Student: The target is a peptidase inhibitor family I36 protein from Haloactinopolyspora, possibly just one domain: MPHPPRSRLLTTLLAVAAVTMTTATAAHATPGDEPSAGTPSGPLAAEMSRALELRPGGVQVSDNAMAWDGGDVVLVWPDPGAEAAPAGLGANVRTDLVERMDLDDALAQSAPAQSAPSDAAPSDGAAADGVSTMGDWRTCSPGYYCFYTGTYYNGSRLQFRTRCSGGAGAWGFSNVTSSWVNRNYNMIVRAYDYKGGRWLWTMRPGAMDTYVGSSDNNEMSYFRCQYV

The starting binder is a nanobody: QVQLVEYGGGSVQAGGYLRLSCVASGSVSSILDAGWYRQAPGKERELVASIESDGRINYADSVKGRFTISRDNAKNTVYLQMNSLKPEDTAVYYCAASFPGLRKGKYWGQGTQVTVSS

Backbone model:
């Protein structure tokens, strides 16, 4: 019976091959301005390690969050067993990194009635899809646009501040998005099944959707923006 | 609330043509992005063509050169001109659109039947 090779992948700990760089550049010197390829820690370490395998250069900024590109991209995972990722960056936030990576907006938590986009004030549970008022679009940080792996803003949250286009697979988000929020008032963001592919939905400034629908659910792999 | 209603479906012989229109009504502003989808019996719904407010147009490979999507914003209407129709174009055709004044990223029409006989 084959067993998963993940333990063998761990034994390939590139850290052994990368440890050669601890004495000299090891012919593949890492830049001094990025965090070393340290092991993520805490209850979501495995998830964060997988994200780093997909996209090097991520920095763990809390128990729940990893940031890339100077804070422009933030991925936030739920606590183990929870349905939704926490607002802001979650638990045990590294405040030195918040300052260095300009993550104040990502850290911010919206009060229920103060920061809502003008047409996205869903206090009445504007869940015309029959979903209860238990979802919380406010977990999407101010100034970001956000994709969620679960319906009604549940699951992991991938959010972008200034990036205009990209392949979602770079952050493990190909074919997993079920809901979204756009709190970037300067952008229309369009979702596609792949680059150059099928138009799925359009995310106008301040809009949100609790469920993208069965034909588009788990289909998004590419997004691009139009500045407004 | 928004309603999208498709017109222009019907039956036609192979090699013929049809023009579909999709009219948006209700308390809505102009269509932002729009597309035509189709679903044949036993198959998944697929994109046929889309037209985005910034001018980008996309077609499924199976219809390139035969179908043309266009829009008239003053009439809140999106068109699909279908030329050189083939039996494999037989499907229910659905309009889809997004709107700057509405929350969801895509709204659907009820669909119109297109049947192409050989």
């Amino acid at each position: 019976m084959p067993h998963p090779p993940r333990s063998r992948l761990l034994t390939t700990l590139l850290a052994v091959a990368a440890v050669t760089m601890t004495t000299a550049t090891a012919a593949h010197a890492t830049p001094g301005d990025e965090p070393s390829a340290g092991t993520p820690s805490g209850p979501l370490a495995a998830e964060m390690s997988r994200a780093l395998e997909l996209r090097p250069g991520g920095v763990q900024v809390s128990d729940n969050a990893m940031a890339w590109d100077g804070g422009d991209v933030v991925l936030v995972w739920p606590d183990p067993g929870a349905e939704a990722a926490p607002a802001g960056l979650g638990a045990n936030v590294r405040t030195d990194l918040v300052e260095r990576m300009d993550l104040d907006d990502a850290l911010a938590q919206s009060a229920p009635a103060q920061s809502a986009p003008s047409d996205a004030a869903p206090s009445d549970g504007a869940a015309a899809d029959g979903v209860s008022t238990m979802g919380d679009w406010r977990t999407c940080s101010p100034g970001y646009y956000c994709f969620y792996t679960g319906t009604y803003y549940n699951g992991s949250r991938l959010q972008f501040r200034t990036r205009c286009s990209g392949g979602a697979g770079a952050w493990g988000f190909s074919n997993v998005t079920s809901s979204w929020v756009n709190r970037n008032y300067n952008m229309i963001v369009r979702a596609y099944d792949y680059k150059g592919g099928r138009w799925l939905w359009t995310m106008r400034p301040g809009a949100m959707d609790t469920y993208v629908g069965s034909s588009d659910n788990n289909e998004m792999s590419y997004f691009r923006c139009q500045y407004v | 609330q928004v309603q999208l209603v498709e017109y222009g479906g019907g039956s036609v012989q192979a090699g013929g043509y049809l023009r579909l229109s999709c009219v948006a009504s209700g308390s809505v502003s102009s269509i932002l992005d729009a597309g035509w989808y189709r679903q044949a019996p036993g198959k998944e719904r697929e994109l046929v063509a889309s037209i985005e407010s910034d001018g980008r147009i996309n077609y499924a490979d199976s219809v390139k050169g035969r179908f043309t999507i266009s829009r008239d914003n003053a009439k809140n209407t999106v068109y699909l001109q279908m030329n050189s129709l083939k039996p494999e174009d037989t499907a229910v055709y659905y309009c889809a659109a997004s709107f700057p004044g509405l929350r969801k990223g895509k709204y659907w029409g009820q669909g119109t039947q297109v049947t192409v006989s050989s």

Where does it sit?

Tutor: Against strands carrying the target's Arg190, Tyr192, Thr202 and Arg224, and loops carrying Gly197, Trp199 and Arg204. Numbering runs sequentially along each chain, without an antibody scheme. All structures and binding effects here are model predictions, so experiments might show something different.

Student: The binder's arginine 56, in CDR2, lies against the target's Arg224 despite their like charges. Would swapping it to glutamine outcompete the parent sequence?

Tutor: No, it is predicted to lose. Gln56 hardly reaches Arg224, although the binder's Arg103 gains hydrogen bonds to the target's Tyr153 and Met208 backbone. The lost packing may matter more than the relieved repulsion.

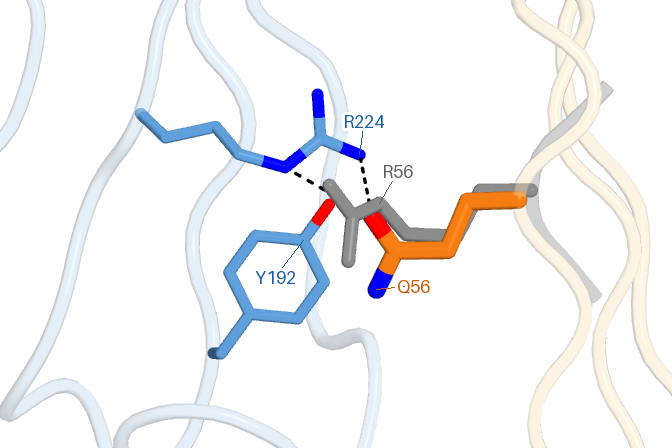
Arginine 56 to glutamine near Tyr192 and Arg224, with the old side chain gray, the new one orange and target residues blue. Dashes in these pictures mark polar contacts in a single prediction; a bond that most other predictions lack is treated as absent in the text.

Student: Serine 50 in CDR2 rests on the target's Trp199. Does changing it to arginine damage the interface?

Tutor: Yes, predicted binding suffers badly. Arg50 keeps Trp199 and reaches the target's Tyr192 and Gly197 backbone. However, the binder's Glu52 stops packing on Tyr192, and its Asp54 loses a salt bridge to the target's Arg190. The bulky newcomer probably disrupts its neighbours.

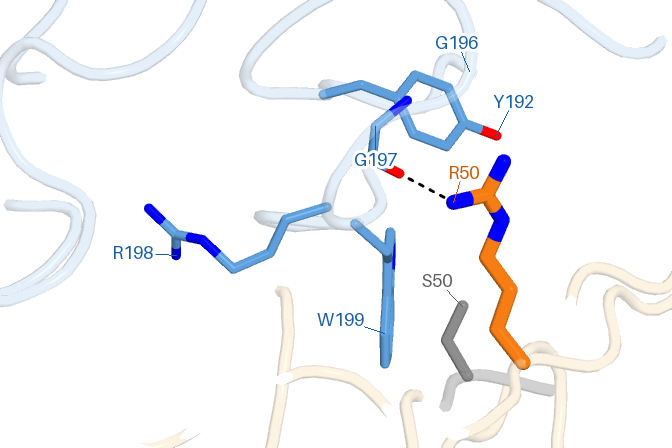
Serine 50 to arginine, with the target's Tyr192, Gly197 and Trp199.

Student: Take arginine 56, beside the target's Arg224, to threonine. Stronger or weaker?

Tutor: Weaker, by prediction. Thr56 hydrogen-bonds to Arg224, and the binder's Ser53 to the target's Gln226, but these apparently cannot replace the long side chain.

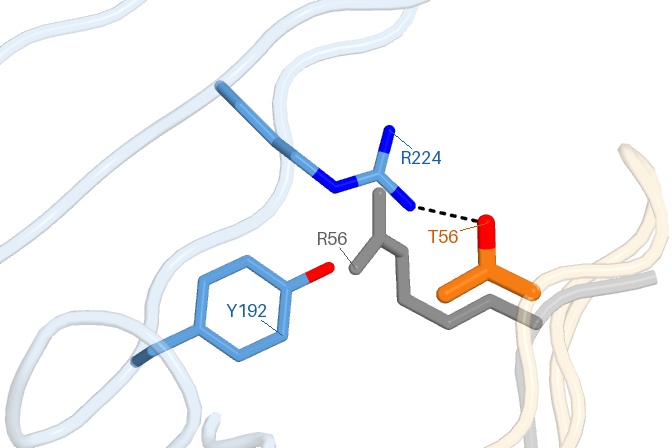
Arginine 56 to threonine, with the target's Tyr192 and Arg224.

Student: Glycine 105 in CDR3 makes a backbone-to-backbone hydrogen bond with the target's Thr202. Would phenylalanine there beat the parent sequence?

Tutor: No, it is expected to lose heavily. The complex has no reliable placement, so new contacts are unknown. With the backbones so close, there may be no room for a ring.

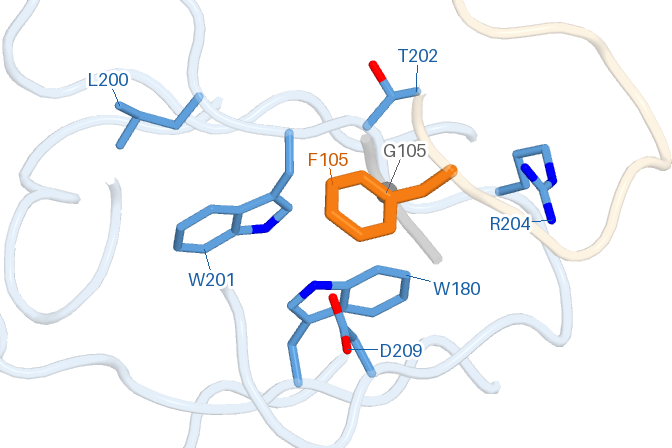
Glycine 105 to phenylalanine, with the target's Leu200, Trp201 and Thr202.

Student: Asparagine 58 in CDR2 hydrogen-bonds to the backbone of the target's Gly197. Does a swap to leucine harm binding?

Tutor: No, predicted binding benefits, and this candidate becomes the parent sequence. Leu58 packs against Gly197. Glycine leaves its backbone exposed, and covering that surface may be worth more than a hydrogen bond that water can also supply.

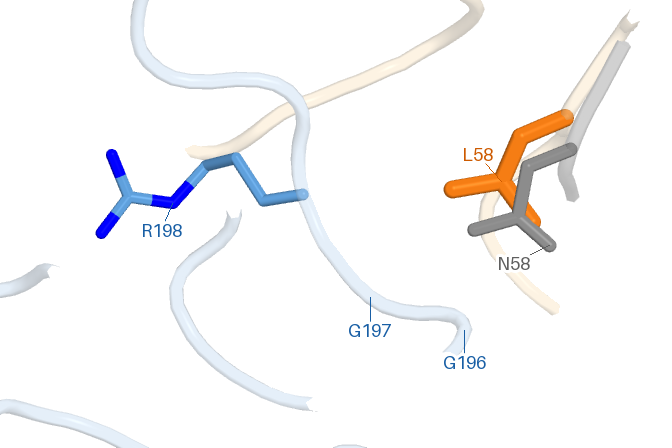
Asparagine 58 to leucine, with the target's Gly196, Gly197 and Arg198.

Student: Leucine 32 in CDR1 leans on the target's Ile188. Is binding stronger or weaker with phenylalanine?

Tutor: Neither; the predictions are about equal, so leucine stays. Phe32 keeps Ile188 and also touches the target's Thr202 and Arg204. Leucine may already provide the packing that matters.

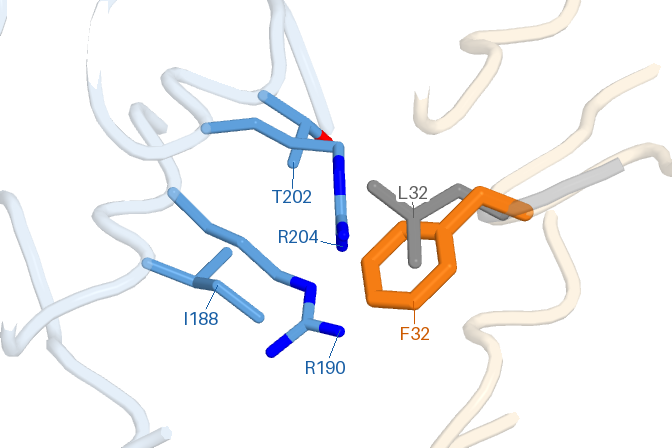
Leucine 32 to phenylalanine, with the target's Ile188, Thr202 and Arg204.

Student: Would leucine 32 to tyrosine, at that same Ile188 contact, outcompete the parent sequence?

Tutor: No, it is modelled to lose. Tyr32 packs against the target's Ile188 and Thr202. Since phenylalanine is tolerated, the hydroxyl is the likely cost, perhaps because it finds no partner.

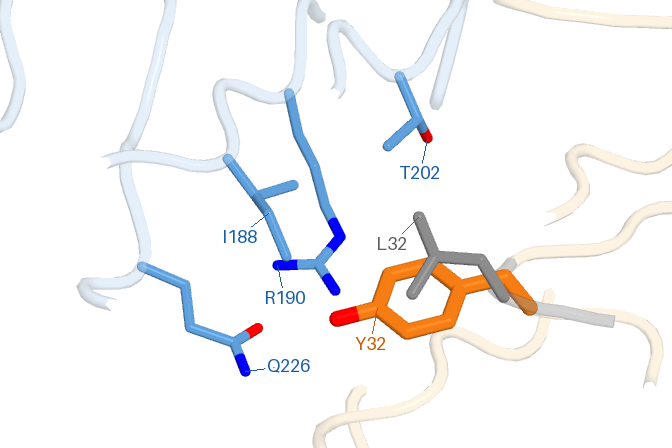
Leucine 32 to tyrosine, with the target's Ile188, Arg190 and Thr202.

Student: Does changing arginine 56 to phenylalanine, against the target's Arg224, damage the interface?

Tutor: Yes, computed binding drops sharply. Phe56 still lies on Arg224, and the binder's Ser53 gains a hydrogen bond to the target's Gln226. Packing alone seems insufficient, and a rigid nonpolar ring may suit this charged patch poorly.

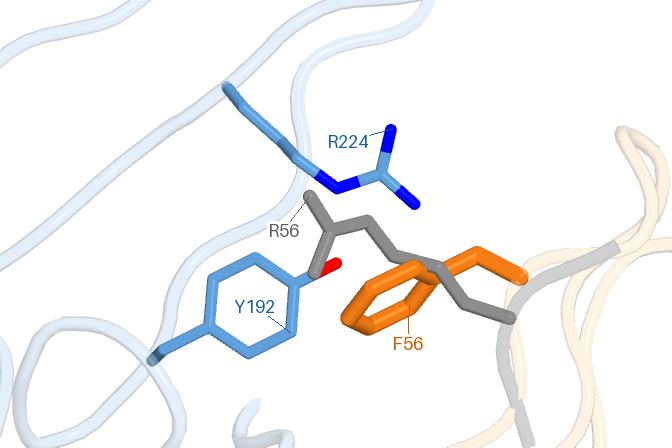
Arginine 56 to phenylalanine, with the target's Tyr192 and Arg224.

Student: Leucine 102 in CDR3 hydrogen-bonds through its backbone to the target's Arg204. With serine there, stronger or weaker?

Tutor: Weaker, the predictions say. Ser102 keeps that bond, so the contacts don't explain it. Leucine may help shape the loop.

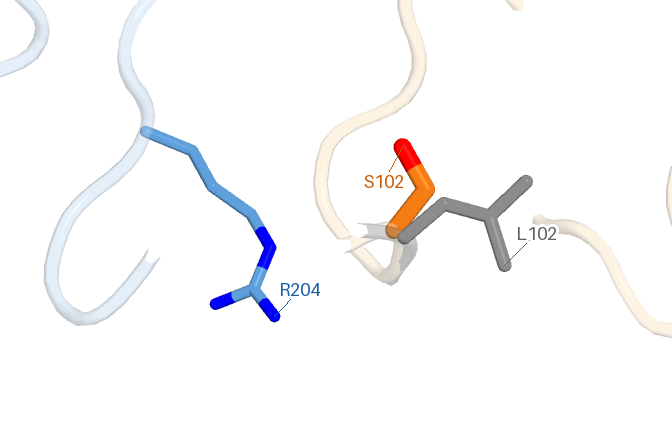
Leucine 102 to serine, with the target's Arg204.

Student: Arginine 103 in CDR3 rests against the target's Met208. Would an aspartate candidate win over the parent sequence?

Tutor: Probably not; their predicted binding is evenly matched, and arginine stays. Asp103 forms a salt bridge with the target's Arg204 and packs against Ala207, plausibly just offsetting the loss of Met208.

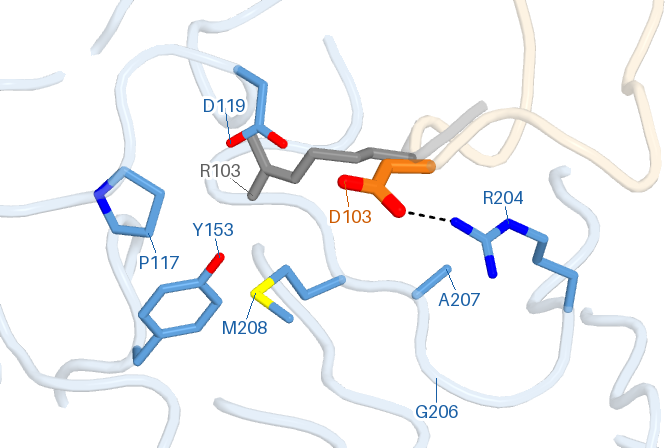
Arginine 103 to aspartate, with the target's Arg204, Ala207 and Met208.

Student: Does glycine 105 to valine, where the backbone pairs with the target's Thr202, hurt binding?

Tutor: Yes, severely, in the prediction. No trustworthy arrangement emerges. Even this smaller side chain may crowd the target, or the loop may need a bend that only glycine makes easily.

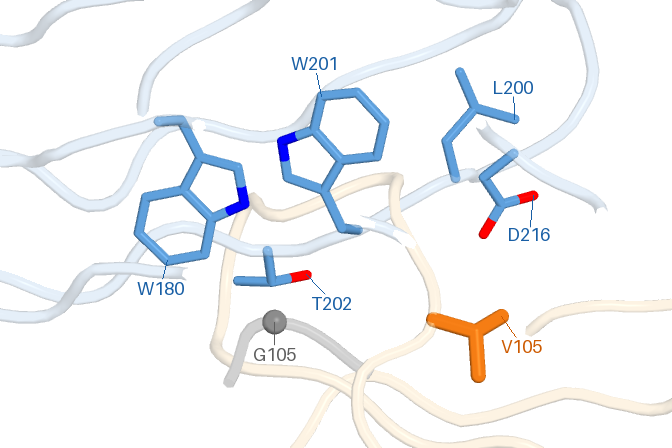
Glycine 105 to valine, laid onto the parent sequence's pose, with the target's Leu200, Trp201 and Thr202.

Student: And arginine 56 to isoleucine, next to the target's Arg224: stronger or weaker?

Tutor: Much weaker, as modelled. Ile56 only grazes Arg224. The polar replacements cost less than the nonpolar ones, suggesting this spot wants polarity as well as reach. Arginine might also balance the binder's nearby Glu52 and Asp54.

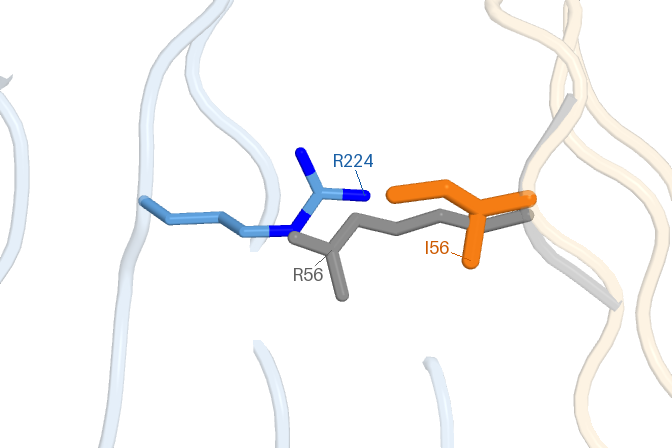
Arginine 56 to isoleucine, with the target's Arg224.

Student: Proline 100 in CDR3 makes a backbone hydrogen bond to the target's Arg204. Would valine there outcompete the parent sequence?

Tutor: Yes, it is predicted to, and this candidate becomes the parent sequence, keeping Leu58. Val100 makes the same bond, so the contacts leave the gain unexplained. Removing proline's ring may let the loop settle more comfortably.

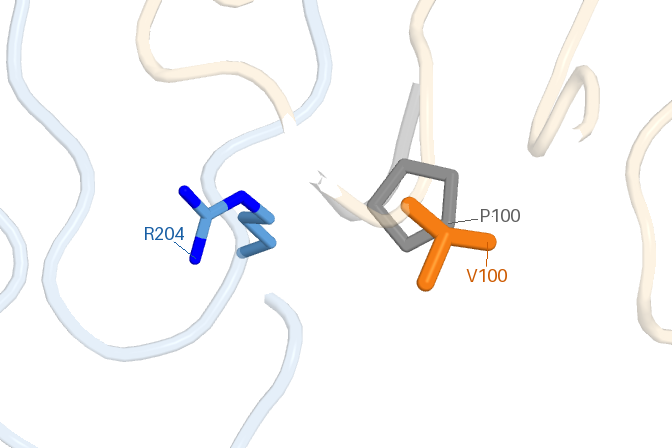
Proline 100 to valine, with the target's Arg204.

Student: Does swapping glycine 105 to tyrosine, opposite the target's Thr202 backbone, damage the interface?

Tutor: Yes, expected binding falls steeply, and the binder's position is again uncertain. Phenylalanine, valine and tyrosine behave alike, which suggests that adding bulk here is itself the problem.

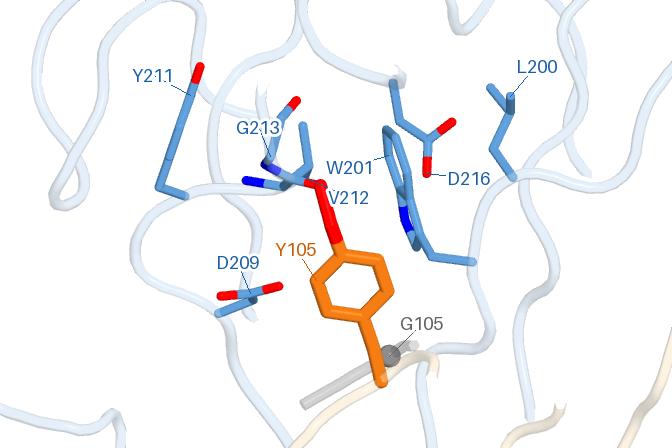
Glycine 105 to tyrosine, with the target's Leu200, Trp201 and Asp209.

Student: Alanine 34 in CDR1 just brushes the target's Trp199. With isoleucine, stronger or weaker?

Tutor: Far weaker, by prediction. The binder sits differently, and Ile34 makes no lasting contact with the target. The larger side chain may disturb the binder's own packing and reshape the face that meets Trp199.

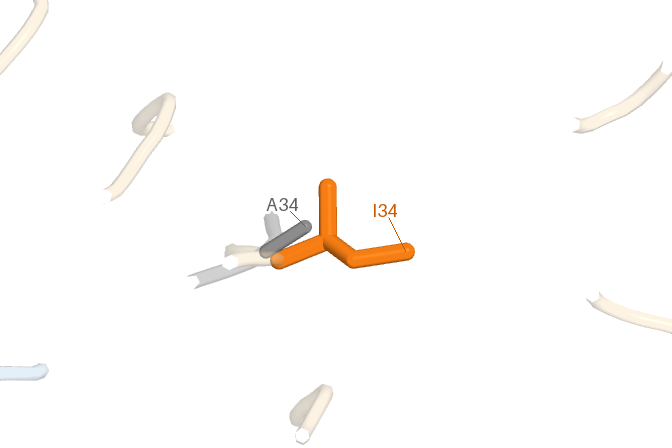
Alanine 34 to isoleucine, with the old binder laid onto the new pose and no target residue close enough to draw.

Student: Which design comes out best overall?

Tutor: The one carrying asparagine 58 to leucine and proline 100 to valine. Its modelled interface is confident, and its predicted binding is far better than the start's. Its sequence is: QVQLVEYGGGSVQAGGYLRLSCVASGSVSSILDAGWYRQAPGKERELVASIESDGRILYADSVKGRFTISRDNAKNTVYLQMNSLKPEDTAVYYCAASFVGLRKGKYWGQGTQVTVSS

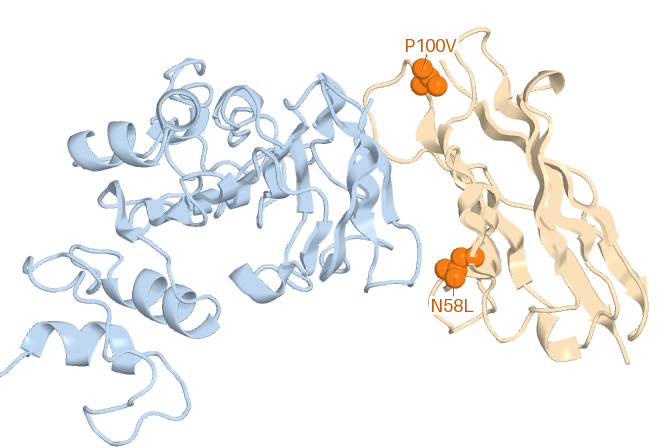
The final complex, with the target pale blue, the binder pale orange and the changed side chains as orange spheres.

Student: So what does this target want from a binder?

Tutor: The predictions favor acidic side chains facing its arginines: the binder's Asp33, Glu52 and Asp54 pair with the target's Arg190, and the latter two also with Arg224. The binder's Tyr37, Leu47 and Ser50 cover the target's Arg198 and Trp199. In CDR3, Lys104 and Lys106 pair with the target's Asp209 and Asp216, while the backbone bonds to Thr202 and Arg204. Most of these residues are never swapped, so their importance is inferred from contacts.

Among the binder positions varied, the predictions favor leucine at 58 and 102, valine at 100, arginine at 56, glycine at 105 and small residues at 34 and 50. Position 32 accepts leucine or phenylalanine, and 103 accepts arginine or aspartate. They argue against bulk at 34, 50 or 105, tyrosine at 32, serine at 102, and shorter or nonpolar replacements for Arg56, even though it faces a like charge.